User: A histidine sits at the end of a largely hydrophobic strand in my target, a bacterial DUF362 domain-containing protein. I want to understand what a minibinder needs there.

The target sequence is: MDAEGTVDLPVKGGKHFKAVSMGGHIVNYDSMIVLTHFKGHVMGGFGGSMKNIAIGCADGKIGKAQVHGVDDVTKPWDQWPAKERLMENMAESAKAVVDHFAPRIVYINVLRRMSVDCDCAGTSAAEPTIPDIGILASTDILAIDQASVDLVYNQTHNHDLVERIETRHGLRQLSYMRELGMGSENYELVDIG

The starting binder is: MDIDDDDDYVEIYLEFKLKGEELKAYVVFAKEEFRFFGFTKILFVVDDDFDSHEFEIKLRKKK

The predicted pose of the binder on its target:
Amino acid sequence: MDAEGTVDLPVKGGKHFKAVSMGGHIVNYDSMIVLTHFKGHVMGGFGGSMKNIAIGCADGKIGKAQVHGVDDVTKPWDQWPAKERLMENMAESAKAVVDHFAPRIVYINVLRRMSVDCDCAGTSAAEPTIPDIGILASTDILAIDQASVDLVYNQTHNHDLVERIETRHGLRQLSYMRELGMGSENYELVDIG
Amino acid sequence: MDIDDDDDYVEIYLEFKLKGEELKAYVVFAKEEFRFFGFTKILFVVDDDFDSHEFEIKLRKKK
């Protein structure tokens, strides 16, 4: 039973969706803080702030089916869209959320314990090989995910995480967010301690 | 994280504590304007592999 129901949020400028179905509780709030454990992701390559809200805010039936590009989320996962189409679907879901809350939304990415597999794998995930980097905060969803990826690509012992990102075409998350006008890939990184 | 802004708006103060570790904190500026206005009725979207005991976020109004 859906005690709070669902709500459709429009996707302005989307190529795949006119709207994405979200959990209905979302309309009870005026602002959002997104707290993300930045790490590898089996389907997305990496999971940052965009992936967190794209999937986390989508309702469990219709919205998640939209993001994953299937008519039924119970289908075998090897029948799901992958790579660029998945990244684009996620970005359109995230855009609906960002546009709904702007300018009252802030993103925090925690670049600690960044294993290559964050999906449901829990205690079975391989130990991270990349050293901890730090915590990032921003009001620009593209900038923070771009900065996170850049820090990973410039860190030592990053080979397995970079390979995961590239084999899943995860960088499409960033390029499509730019195409949708969701933020800037140009940023200034300021160490505040 | 402590972010100071101009006089005409509420300062939102974010503080992170992780058990057993010190981590560097960064702010990523993509635009000239970096302000937190009117945060009420806040929805937190938190990755499910965070333990709620591992860090603390504080929000406070300057005035």

Reply: That histidine is the target's H37. All structures and binding effects here are computed predictions, not laboratory measurements. The starting binder, our first running best, has no reliable placement on the target.

User: Might the binder's F16->Y variant be expected to bind more poorly?

Reply: No; predicted binding is similar. The change adds a hydroxyl to a ring on the binder's first strand, but neither version docks convincingly, so there are no contacts to compare. F16 stays.

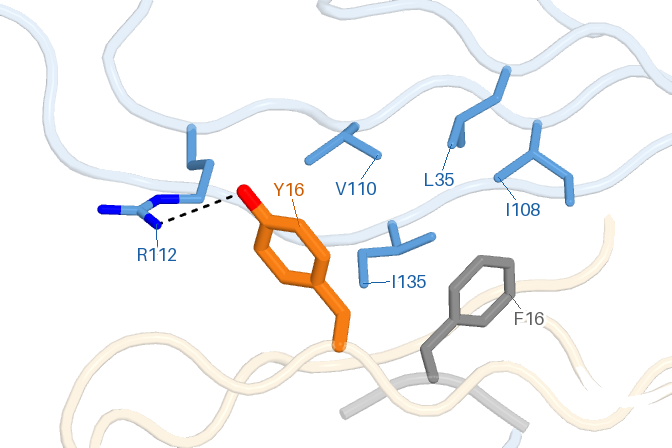
F16->Y is shown with the old side chain gray, the new one orange, and target residues including I108, V110 and I135 blue. Here and below, any dashes link polar atoms that lie close in one sampled model; the text counts only contacts that most of the models share.

User: If we make I42->P, do we lose affinity?

Reply: No, a large gain is predicted. The previously unplaced binder now has a defined position, with P42, in the third-strand region, against target I33. Proline restricts the backbone and may set up this stretch to meet the target's strand. This becomes the running best.

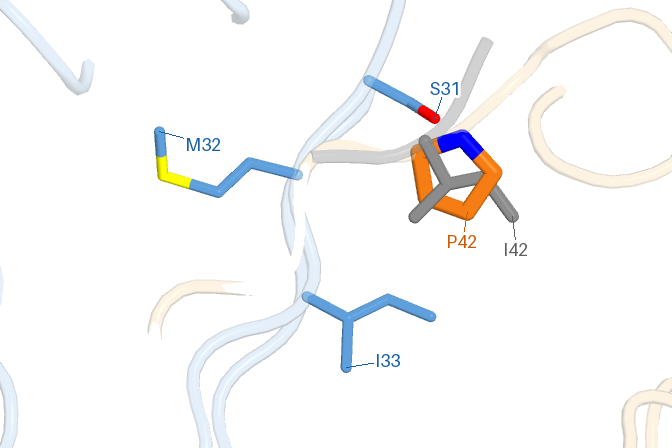
I42->P is shown beside target S31, M32 and I33.

User: Should I expect F36->W with F50->I to boost binding?

Reply: Yes, a boost is predicted. On the binder's second helix, F36 meets target R104, while the larger W36 also reaches S31, I105 and V106. In a binder loop, I50 keeps the phenylalanine's contacts with target L35 and H37 but gives up T36 and V110. Broader coverage by tryptophan may help, though this round cannot separate the changes. Both carry forward.

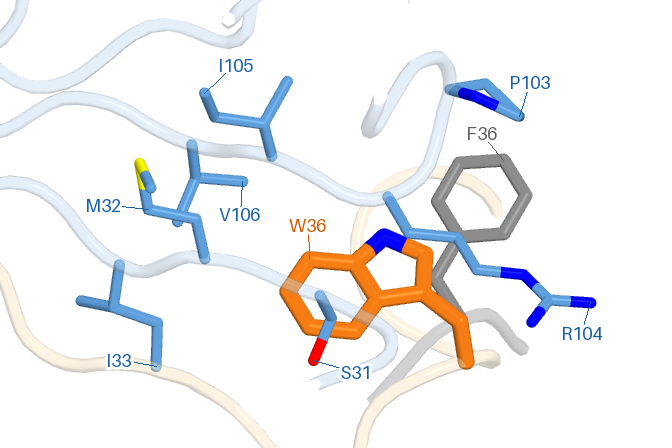
F36->W is shown with target S31, R104, I105 and V106.

User: Describe the binding consequence of K19->G with E33->T.

Reply: None, as predicted. The binder's loop residue K19 only brushes target H37, R113 and S115, and glycine just grazes R113. On the second helix, E33 rests against target T139, whereas threonine skims it and V106. Small gains and losses elsewhere may cancel, and neither change is adopted.

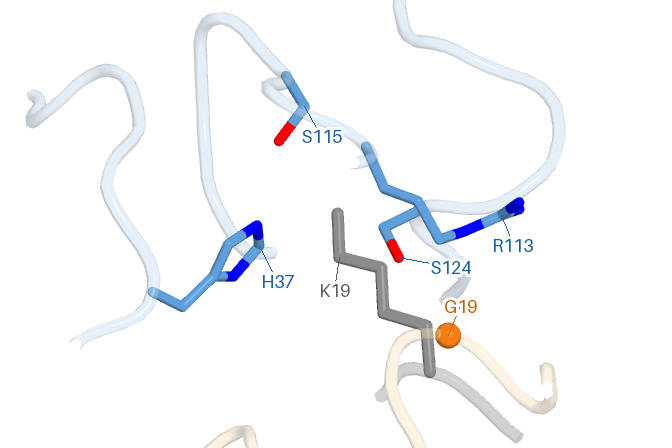
K19->G is shown near target H37, R113 and S115.

User: Does V45->D weaken or strengthen the association?

Reply: It weakens it greatly in the prediction. V45, on the binder's third strand, nestles against target M32 and I53 while its backbone hydrogen-bonds to those of I33 and L35. With aspartate, no dependable complex emerges. Burying a charge among those nonpolar side chains is probably too costly, so the change is dropped.

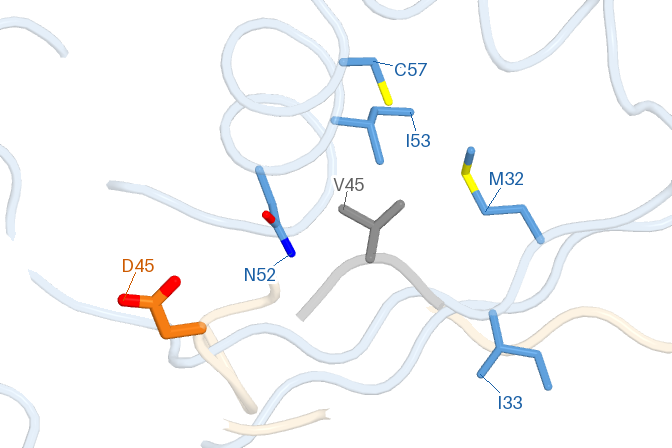
The V45->D variant is overlaid on the earlier design's pose, with target M32, I33 and I53.

User: Might V28->D with K41->E be expected to bind more poorly?

Reply: Yes, far poorer binding is expected. V28, on the binder's second strand, touches target I192. The loop residue K41 lies against target Y29 and hydrogen-bonds through its backbone to D30. The variant has no trustworthy placement. Aspartate may spoil a hydrophobic contact, or glutamate may repel target D30, but neither is tested alone. Both are discarded.

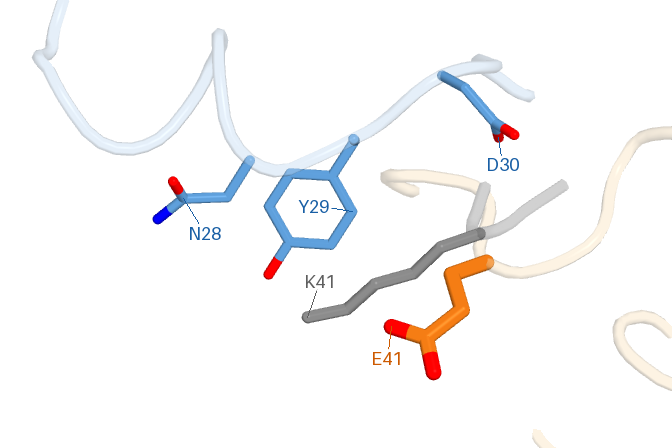
K41->E is shown beside target N28, Y29 and D30.

User: If we make D47->T, do we lose affinity?

Reply: Yes, predicted affinity falls sharply. The binder's loop residue D47 pairs its backbone with target L35, contacts T36 and H37, and hydrogen-bonds to the H37 backbone. Threonine merely leans on L35. Those lost bonds probably secure the end of the strand pairing, and new contacts around target Y29 to S31 do not compensate. D47 stays.

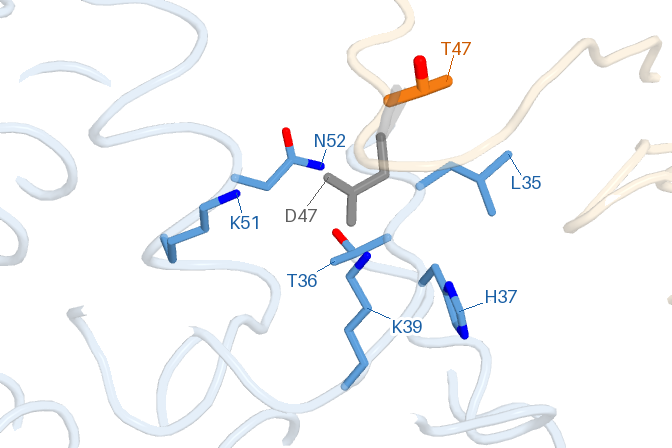
D47->T is shown with target L35, T36, H37 and K39.

User: Should I expect W36->Y to boost binding?

Reply: No, expect a decline. The binder's tryptophan spans target S31, R104, I105 and V106, while tyrosine hardly reaches R104. Neighboring binder residues E33 and F34 also lose contacts, suggesting that the larger ring helps seat the helix. The running best keeps W36.

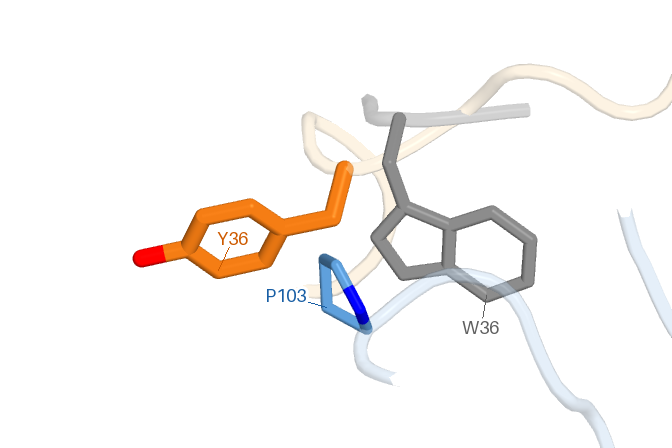
W36->Y is shown near target P103, with the old binder overlaid on the new pose.

User: What is the consequence of E33->M with I50->F?

Reply: Decline, and the predicted drop is large. Binder E33 contacts target T139 and binder I50 contacts target L35 and H37, but the variant cannot be placed with confidence. Phenylalanine at position 50 permits docking in the second round, which casts suspicion on methionine, although that background differs. Neither change is kept.

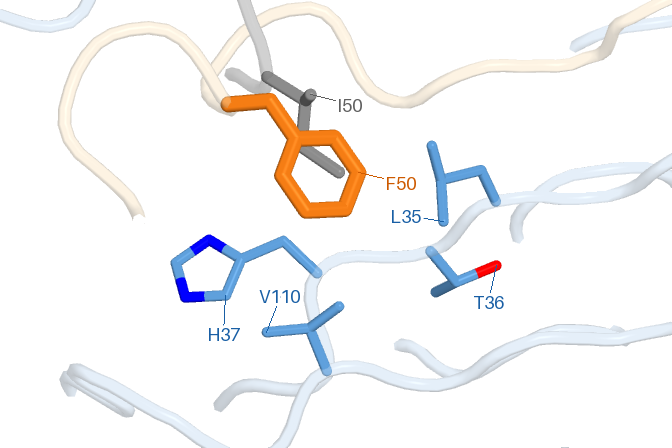
I50->F is shown with target L35, T36, H37 and V110.

User: Does V45->W weaken or strengthen the association?

Reply: It strengthens the modelled association. Binder W45 preserves the backbone bonds to target I33 and L35 and the contact with M32. It trades target I53 for G56 and C57 and adds a hydrogen bond to N52. Unlike aspartate, tryptophan offers a broad nonpolar face and a hydrogen-bond donor, which seem to suit this spot between the target's strand and helix. This is the new running best.

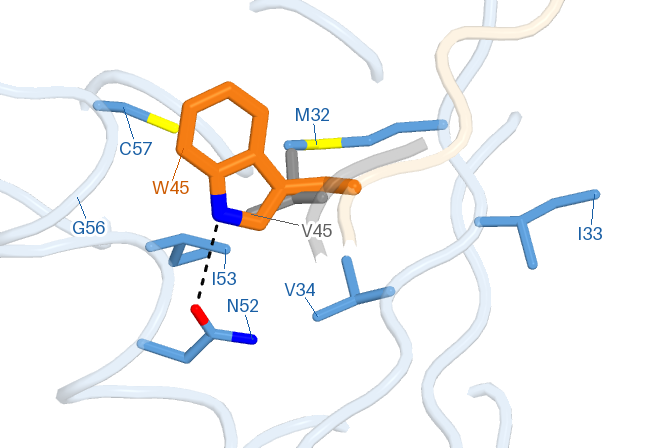
V45->W is shown among target M32, N52, I53, G56 and C57.

User: Might F29->L with E33->R be expected to bind more poorly?

Reply: Yes, poorer binding is expected. F29, on the binder's second strand, covers target V106, A137, S138 and T139, whereas leucine retains only V106. Arginine turns binder E33's contact with target T139 into glancing touches there and at P103. Lost packing is a plausible cause, but either change could be responsible. Both are left behind.

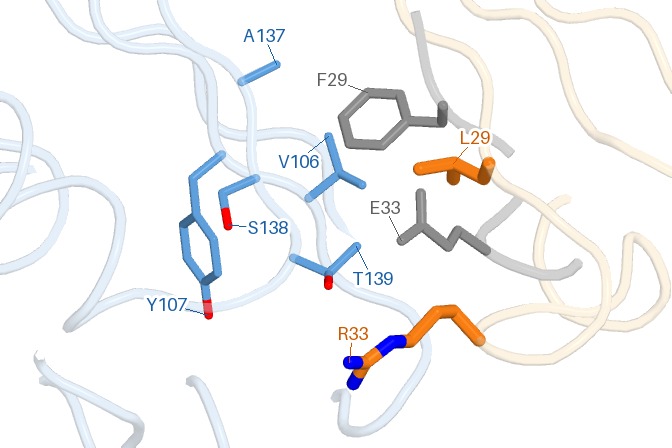
F29->L and E33->R are shown with target V106, A137, S138 and T139.

User: If we make V28->N, do we lose affinity?

Reply: Yes, computed affinity falls steeply. Binder V28 sits against target I192, and with asparagine the binder has no credible position. Together with the earlier pair containing aspartate, this suggests that the position needs valine's hydrophobicity, its preference for strands, or both. V28 stays.

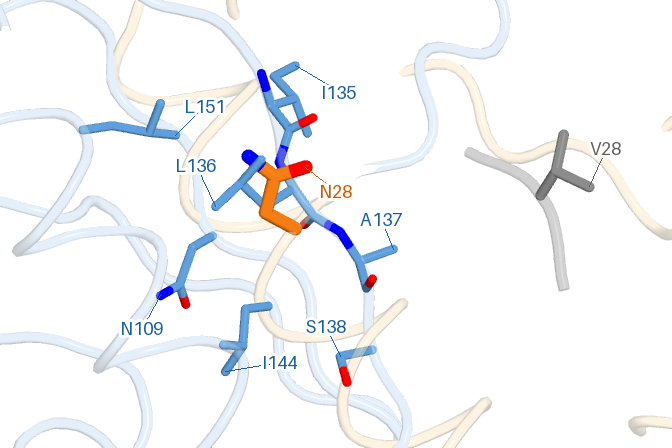
The V28->N variant is overlaid on the earlier design's pose, near target I135, L136 and A137.

User: Should I expect K19->G with S52->D to boost binding?

Reply: Yes, the prediction is a boost. Binder K19 now hydrogen-bonds to target S115, and glycine exchanges that for a faint touch on R113. Binder loop position 52 makes no lasting target contact as serine or aspartate. Binder I50 gains target T36, but the contacts do not really explain the improvement, and neither change can take sole credit. Both enter the running best.

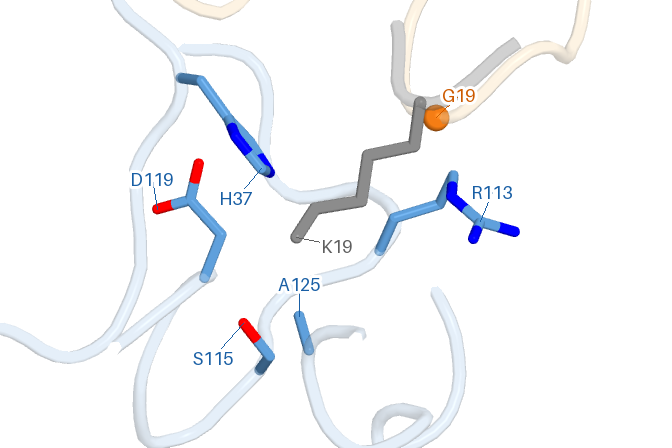
K19->G is shown with target H37, R113, S115 and D119.

User: Describe the binding consequence of L23->F.

Reply: None, by prediction. On the binder's second strand, L23 only grazes target R112, while phenylalanine lies against R112 and R113. However, binder E21 loses its salt bridge to target R112, which may offset the added packing. L23 remains.

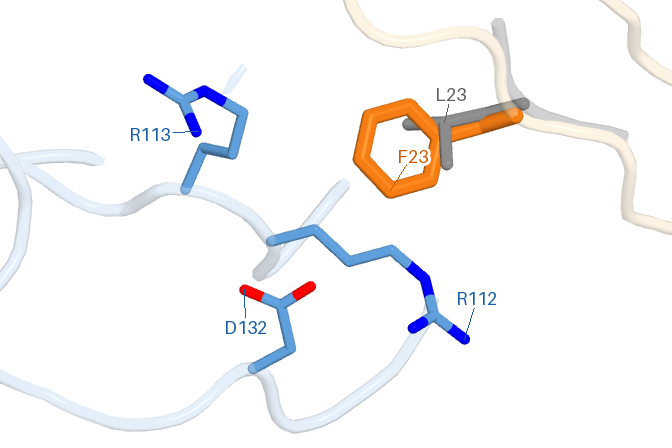
L23->F is shown beside target R112, R113 and D132.

User: Does E33->T alone weaken or strengthen the association?

Reply: It weakens the predicted association. Both side chains contact target T139, but binder W36 loses target I105. Threonine is less suited to helices and may shift this one. Its neutral showing alongside K19->G could reflect compensation or the earlier background. E33 stays.

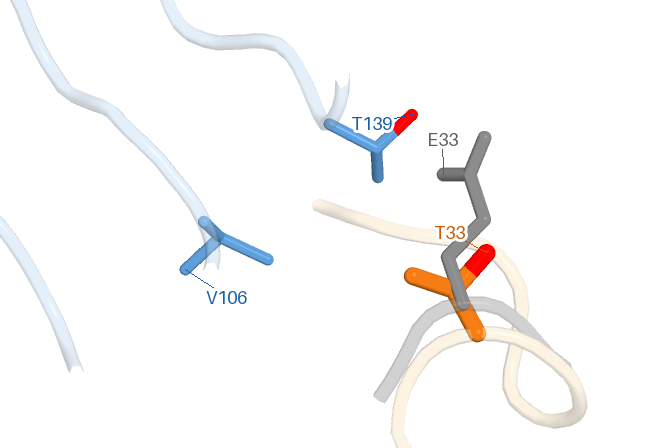
E33->T is shown with target V106 and T139.

User: Which design is best overall, and what does this target want?

Reply: The best combines I42->P, F36->W, F50->I, V45->W, K19->G and S52->D, and is predicted to bind far better than the start, with a confidently modelled interface.

Its sequence is: MDIDDDDDYVEIYLEFKLGGEELKAYVVFAKEEFRWFGFTKPLFWVDDDIDDHEFEIKLRKKK

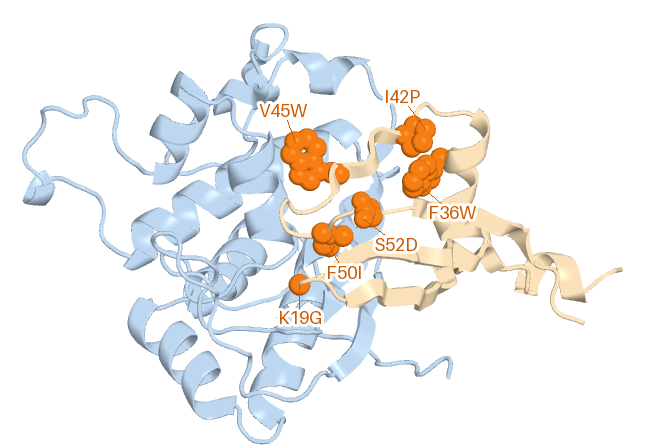
The whole final complex shows the target in pale blue and the binder in pale orange, with side chains that differ from the start as orange spheres.

The predictions favor a binder whose residues K41 to D47 pair, backbone to backbone, along target D30 to L35. Within that binder stretch, they favor proline at 42, probably for its shape, tryptophan at 45 to reach target N52, G56 and C57, and aspartate at 47 to hydrogen-bond with the backbone of target H37. Binder D47 and D49 also form salt bridges with target K39.

Around this pairing, they favor hydrophobic packing from the binder: valine at 28 against target I192, phenylalanine at 29 across target V106 and A137 to T139, and tryptophan rather than tyrosine at 36. Glutamate is the safest choice at binder position 33, since no variant replacing it improves. They argue against polar residues at binder position 28, a negative charge at 45 and losing the hydrogen bonds at 47.